Refining a minibinder against a SnoaL-like protein

The chemical problem at this site was to cover oily and charged groups with the same small surface. The target, a SnoaL-like domain-containing protein from Pseudonocardia, presented aromatic rings and leucines among aspartates, arginines and loop backbone. Burying nonpolar groups generally helps binding, but burying a polar group is costly unless a partner replaces the water it loses.

Target sequence: MLTAALLTGCSATAPQAGTRPTTPSQDALLAYERYWTVSQEAFSAPRARDWTADLQGVASGSALDSLIADVRNYADFPAHTEGAVNRSPAVGTATDDRVEILDCVQLGDSRLIADATGEVLDDLANRAPRYRFRAEVVRSGDRWLVRRTEPKLEEPC

Starting binder, a 66-residue minibinder: RRRRRYRVRFVRFGGVLYVRIEDDDGEPEPRYARLLEISYDDDGDIVLRVRDEDGEELEVVAARAA

A model of the two together, with the target as the first chain:
């Protein structure tokens, strides 16, 4: 005769061990994504408003200085971007207050458009459609901000 | 006309604006430089202040499109 022993296991009410709502790497990745979201919004409409406060919310140091300069250059041309950029960010080194992001950026159908003419300004035949992008994300108090970025034009990805 | 003119194209790396510089001398390798500032000279040509891959800052006059 078959003996089916139903093990009525006591529900061990074990607390969920190791619940960790965020880590430095997770916080830094979120901050890095906000950096791209805000900067892409600014590049898509550089003359729509003064982006300085928005950029200060996602970047610091040389990354912030570069974003402000880039938005100004787009506004002064004048030009704006259209389309989306695809990315594959990964965490490199990480400490409690500093995380390196290693990304692969693909321009895809993203384009730089002259405001006056609608002309595509990208040199599509010669641009690097995919390139390595490094970013340093740092914590200051309770905020994580992108402090430095480095496009790596000659590194494959 | 005393200034060296370069063939310059705009390129982007992650939304960041760069220029691709090709020498008129027929040098085969293009170079990429980070665009720092745009201005216009007395002839109405675009003058670009850039930082090259070695970190050196320079000004280039962009030739008008043919």
């Amino acid at each position: 005769m078959l003996t089916a022993a139903l093990l009525t296991g006591c529900s061990a009410t074990a607390p969920q061990a190791g619940t960790r709502p965020t880590t430095p790497s997770q916080d830094a990745l979120l901050a890095y994504e906000r950096y791209w979201t805000v900067s892409q919004e600014a590049f898509s409409a550089p003359r729509a408003r003064d982006w300085t406060a928005d950029l200060q919310g996602v970047a610091s140091g040389s990354a912030l200085d570069s974003l402000i300069a880039d938005v100004r250059n787009y506004a002064d041309f004048p030009a704006h971007t259209e389309g989306a950029v695809n990315r594959s960010p990964a965490v490199g080194t990480a400490t409690d207050d500093r995380v390196e992001i290693l990304d692969c950026v693909q321009l895809g159908d993203s384009r730089l458009i002259a405001d006056a003419t609608g002309e595509v300004l990208d040199d599509l035949a010669n641009r690097a459609p995919r390139y390595r992008f490094r970013a340093e994300v740092v914590r200051s108090g309770d905020r994580w901000l992108v402090r430095r970025t480095e496009p790596k034009l000659e590194e494959p990805c | 006309r005393r200034r060296r003119r370069y063939r310059v194209r705009f390129v982007r790396f992650g939304g960041v604006l760069y220029v691709r510089i090709e020498d008129d001398d027929g040098e085969p390798e293009p170079r990429y430089a980070r665009l720092l500032e745009i201005s216009y000279d007395d002839d109405g040509d675009i003058v670009l202040r850039v930082r090259d891959e070695d970190g050196e800052e320079l000004e280039v006059v962009a030739a008008r499109a043919a």

Nothing was tested at the bench, and all structures and effects on binding were computed. Each design was made from the best design so far and compared with it. Mutated residues always belonged to the binder.

The first design changed Val16 to Pro in the second strand, where valine only grazed the target's Asp70. The mutation had a neutral predicted influence on binding and was not kept. No reliable pose emerged, so the contacts offered no explanation.

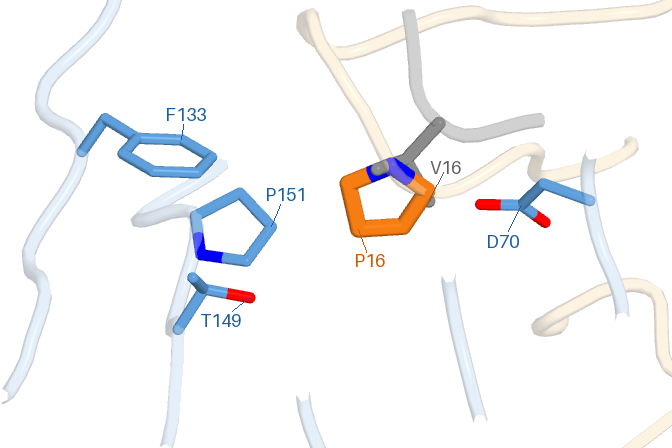
Val16 to Pro with target Asp70, Phe133, Thr149 and Pro151, showing the old side chain in gray, the new one in orange and target residues in blue. In every panel, a dashed line is a polar contact in that particular model; the discussion ignores those that don't recur across predictions.

The next design changed Asp41 to Asn, removing a charge from a third-strand residue with no steady target contact. The variant's predicted binding paralleled the starting design, which stayed in place. Its pose, too, was uncertain.

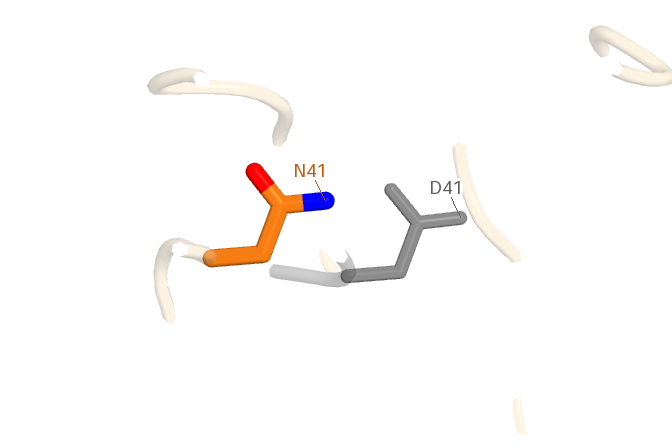
Asp41 to Asn, with no target residue near enough to draw.

Ile38 to Val shortened a third-strand side chain that lightly brushed the target's Asn73 and Phe77. On this prediction, the mutation would make binding much stronger, and it was carried forward. Valine rested against target Asn73 and Asp76, and its backbone hydrogen-bonded to Asn73. Binder Phe10 also gained contact with target Leu112 and backbone pairing with Leu121, though some contacts elsewhere were lost. Removing one carbon may have let the binder settle closer to the helix.

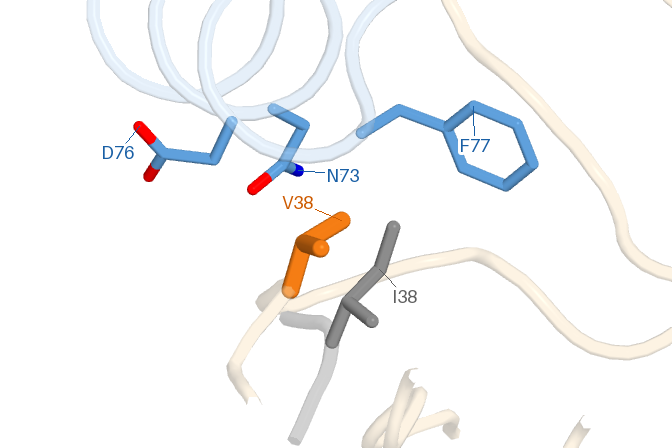
Ile38 to Val with target Asn73, Asp76 and Phe77.

Gly14 to Arg was combined with Tyr40 to Arg. The loop glycine's backbone had hydrogen-bonded to target Tyr131, and the tyrosine had bonded to the backbone of target Asp76 and Phe77. The modelled association was strongly disfavored relative to the best design so far. Arg40 kept its bonds, but Arg14 lost Tyr131 and only skimmed Pro151, while binder Gly15 lost its bond to target Tyr74. Glycine permits backbone angles that other residues resist, so the turn may have needed it, although the two mutations were not separated.

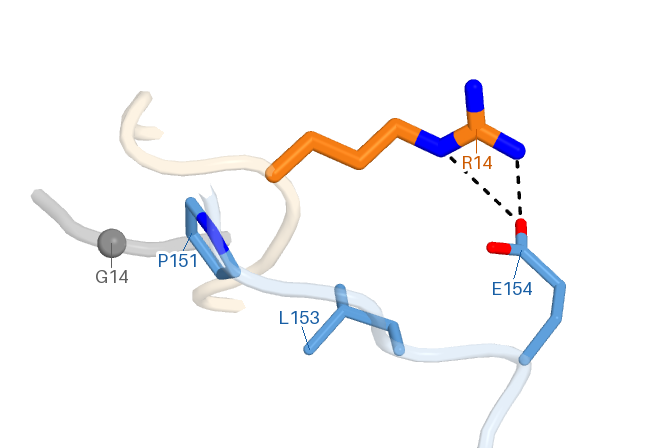
Gly14 to Arg with target Pro151, Leu153 and Glu154, the old binder overlaid on the new pose.

Tyr40 to His put a smaller ring in place of the one bonding to the target's backbone at Asp76 and Phe77. This form was predicted to perform worse than the best design so far. Histidine kept the bond to Phe77 but not to Asp76, and binder Gly15 again let go of target Tyr74. Tyrosine probably suited the spot through both reach and shape, since arginine had reached both partners without preserving the surrounding contacts.

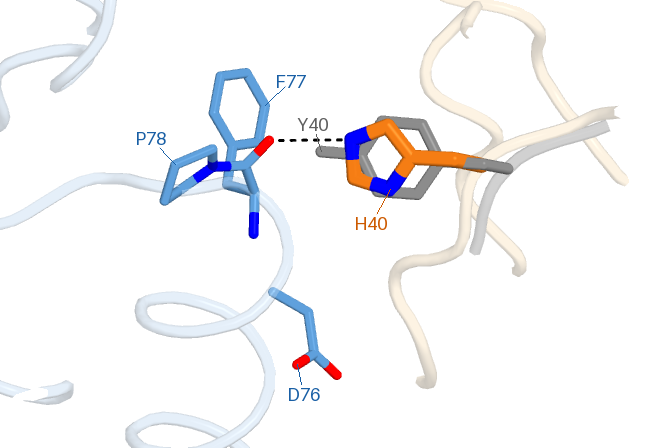
Tyr40 to His with target Asp76, Phe77 and Pro78.

Tyr32 to Asp and Leu36 to Ser altered the third strand together. Tyr32 had hydrogen-bonded to target Asp123, and the backbone of Leu36 to target Asn73. The predicted outcome was a large loss. Asp32 found no steady partner, and the backbone bond at Ser36 moved to target Arg72. A carboxylate was plausibly a poor substitute for a donor facing an aspartate, and serine may have supported the strand less well, but their shares were unknown.

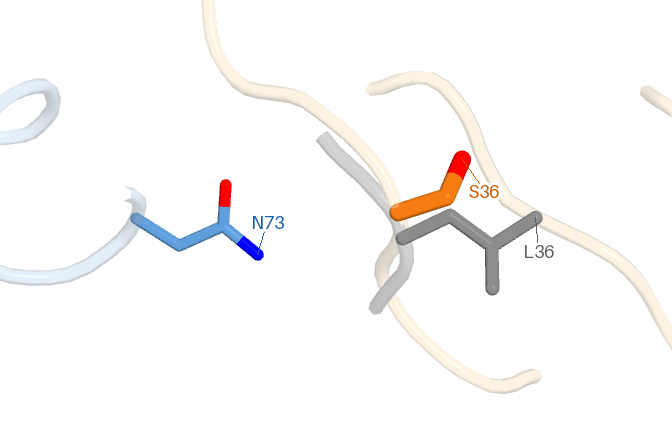
Leu36 to Ser with target Asn73.

Ala66 to Gly trimmed the binder's terminal residue, which had faint contact with target Ala116 and Thr117. The mutation was computed to have a neutral influence on binding and was set aside. Glycine made no lasting contact, suggesting that the chain end contributed little.

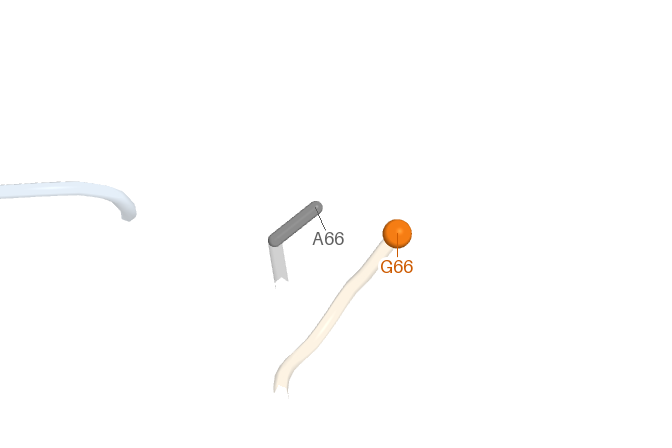
Ala66 to Gly, with no target residue within drawing range.

Phe10 to Tyr was paired with Ile46 to Trp. Phe10, in the first strand, lay against target Phe77, Leu112 and Leu121 and paired its backbone with Leu121 and Asp123. Ile46, in the fourth strand, also touched Phe77. The variant's predicted binding underperformed the best design so far. Trp46 reached Leu121 and bonded to the backbone of Phe77, but Tyr10 lost Leu112 and the backbone pairing with Leu121. The hydroxyl, the larger ring or both may have crowded this nonpolar patch.

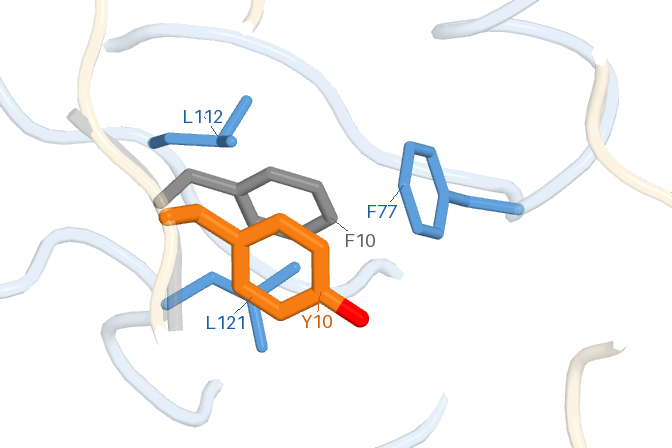
Phe10 to Tyr with target Phe77, Leu112 and Leu121.

Val11 to Asn and Phe13 to Ile came together in the first strand. Valine had touched target Arg127, and phenylalanine had covered target Tyr131, Pro151 and Leu153. On this prediction, the pair would make binding stronger, and both were carried forward. The new residues kept the same partners, while binder Tyr6 gained contacts with target Phe77, Ala114 and Glu119. An amide may have suited the arginine's polar surroundings, and isoleucine remained nonpolar, but neither mutation could be credited alone.

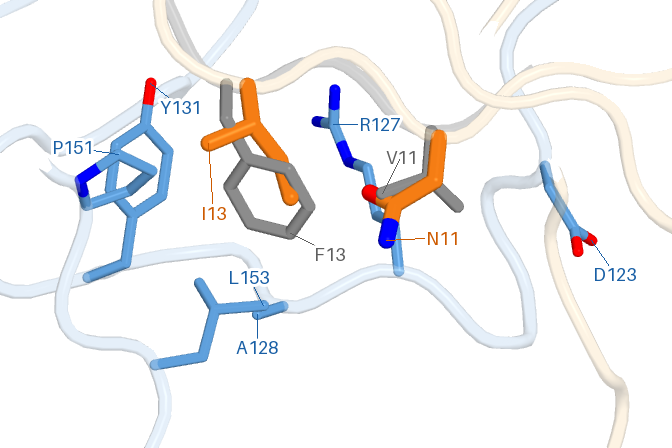
Phe13 to Ile and Val11 to Asn with target Asp123, Arg127, Tyr131, Pro151 and Leu153.

Arg4 to Leu accompanied Phe10 to Glu. Arg4, in the opening loop, only brushed target Thr117 and Glu119, whereas Phe10 sat among target Phe77, Leu112 and Leu121. The predicted association was heavily disfavored relative to the best design so far. The pose shifted, leaving Leu4 without a steady partner and Glu10 against target Leu153, while binder Val8 took over contacts with Leu112 and Leu121. The cost of burying a charge in an oily patch was the likeliest cause, though it was not isolated.

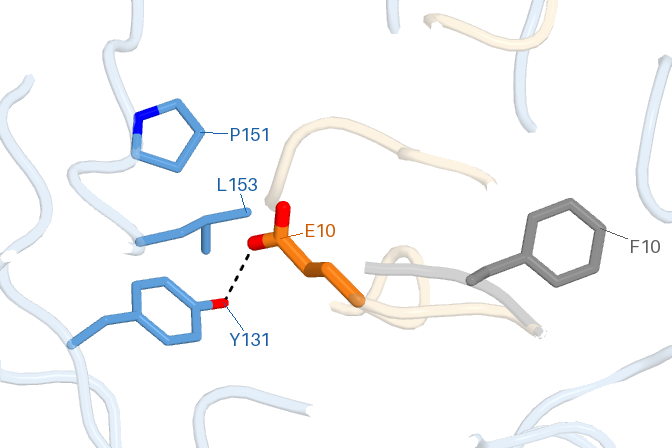
Phe10 to Glu with target Tyr131, Pro151 and Leu153, the old binder overlaid on the new pose.

Leu17 to Ile moved the branch point of a second-strand side chain that touched target Tyr74 and Leu112. This form was predicted to perform far worse than the best design so far. Isoleucine kept Tyr74 but lost Leu112, and the Tyr6 contacts with target Phe77, Ala114 and Glu119 disappeared. The two isomers are similarly oily, so shape was the probable cause: leucine branches farther from the backbone and apparently spanned both partners better.

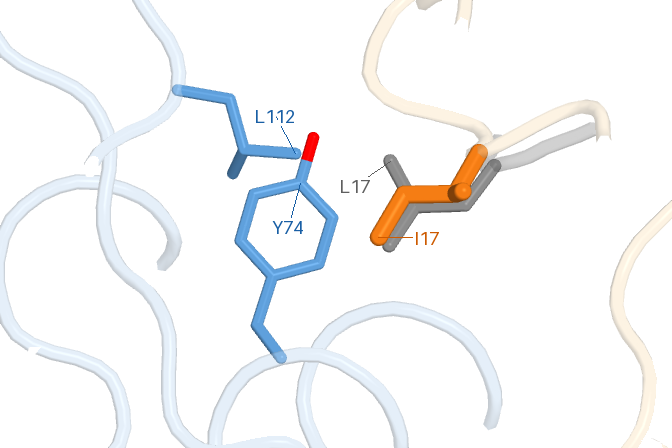
Leu17 to Ile with target Tyr74 and Leu112.

Ala62 to Tyr and Ala66 to Arg enlarged two tail residues that had no steady target contact. The computed outcome was a wash, and neither was kept. Arg66 stayed unengaged, while Tyr62 leaned on target Phe77 and hydrogen-bonded to Glu119. Binder Tyr6 lost its contacts with those same residues, so one tyrosine may simply have replaced another.

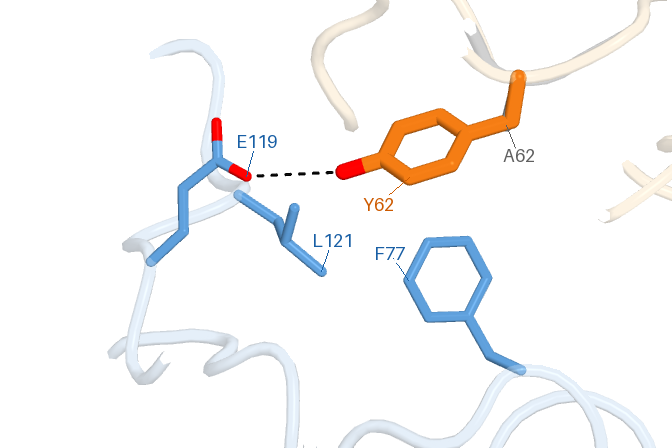
Ala62 to Tyr with target Phe77, Glu119 and Leu121.

Asp41 to Asn was then combined with Ala62 to Tyr, again at positions without steady contacts. The pair had a neutral predicted influence on binding and was not adopted. Asn41 made no lasting contact, and Tyr62 again met target Phe77 as Tyr6 withdrew. This supported the idea of an even exchange, and suggested that those Tyr6 contacts were replaceable.

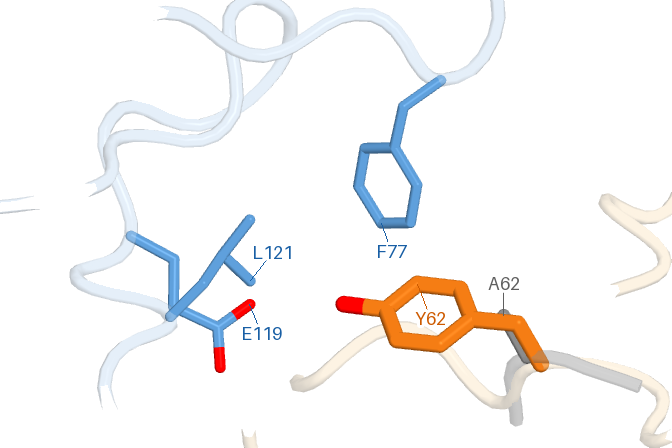
Ala62 to Tyr beside target Phe77, Glu119 and Leu121.

Asp45 to Glu lengthened an acidic fourth-strand residue that had no regular partner on the target. The variant's modelled binding paralleled the best design so far, which was retained. Glutamate found no partner either, as might be expected for the same charge held clear of the interface.

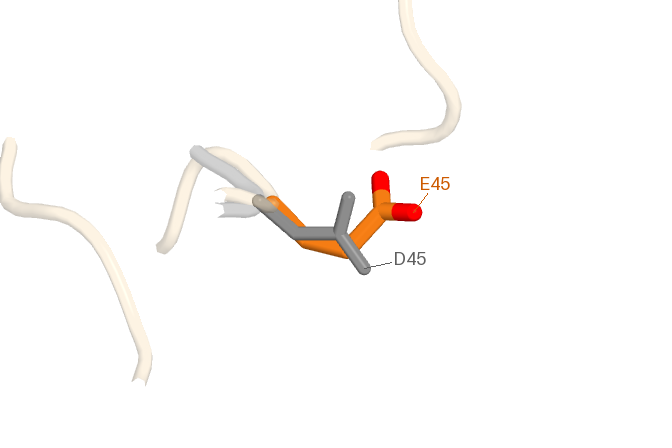
Asp45 to Glu, with no target residue close enough to show.

Leu17 to Val was made with Val38 to Phe. Leucine had bridged target Tyr74 and Leu112, and valine had rested on target Asn73 and Asp76. On this prediction, the pair would make binding much weaker. The pose moved, with Val17 only grazing Tyr74 and Phe38 lying against Asn73 and Phe77. Either mutation could have been responsible, since the result fitted both a need for leucine's reach at position 17 and limited room at position 38.

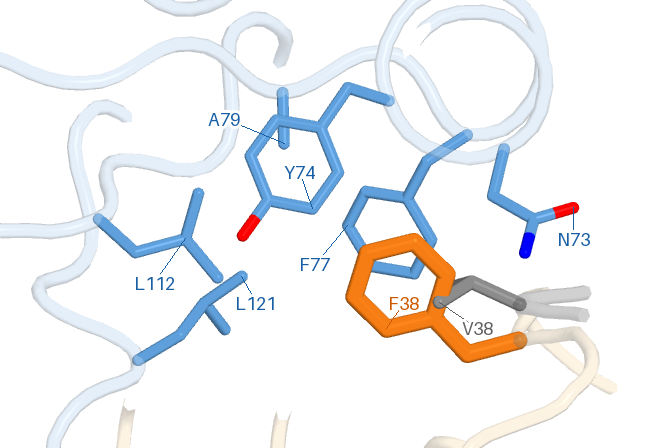
Val38 to Phe with target Asn73, Tyr74, Phe77, Leu112 and Leu121, the old binder overlaid on the new pose.

Arg20 to Tyr was joined by Ile46 to Met. Arg20, in the second strand, had formed a salt bridge with target Asp123, and Ile46 had touched target Phe77. The predicted association was disfavored relative to the best design so far. Methionine kept the Phe77 contact, but tyrosine scarcely reached Asp123. Losing the charge pair was a plausible cause, although a contribution from methionine could not be excluded.

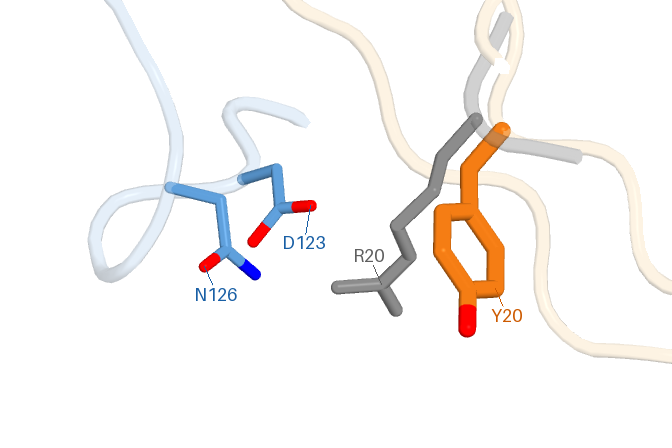
Arg20 to Tyr with target Asp123 and Asn126.

The best design overall carried Ile38 to Val, Val11 to Asn and Phe13 to Ile. It was predicted to bind far better than the starting design, with a confidently modelled interface.

Final sequence: RRRRRYRVRFNRIGGVLYVRIEDDDGEPEPRYARLLEVSYDDDGDIVLRVRDEDGEELEVVAARAA

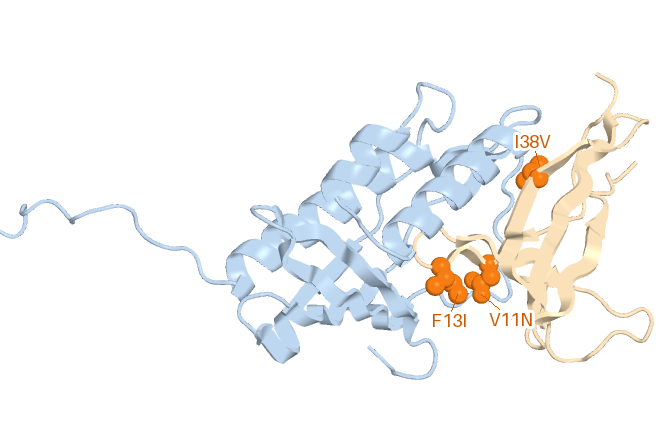
The final complex, with the target in pale blue, the binder in pale orange and side chains that differ from the start as orange spheres.

For this target, the predictions favored closely fitted nonpolar side chains around its Tyr74, Phe77, Leu112 and Leu121, supplied by binder Phe10, Leu17 and Ile46. They favored a small valine at position 38 against the target's helix, and Tyr40 bonding to the backbone at that helix's end. The preferred design also had Asn11 beside target Arg127, Ile13 over Tyr131, Pro151 and Leu153, and glycines at 14 and 15 making backbone bonds. Binder Arg12 and Arg20 met the charges of target Asp122 and Asp123, with Tyr32 adding a hydrogen bond to the latter.

The predictions argued most directly against isoleucine at 17 or 38 and histidine at 40. Paired mutations gave less certain warnings against polar groups at 10, bulk at 14, 38 or 46, serine at 36, and removing the partners of target Asp123. The mutations tried at 16, 41, 45, 62 and 66 left predicted binding about the same, even when they added contacts.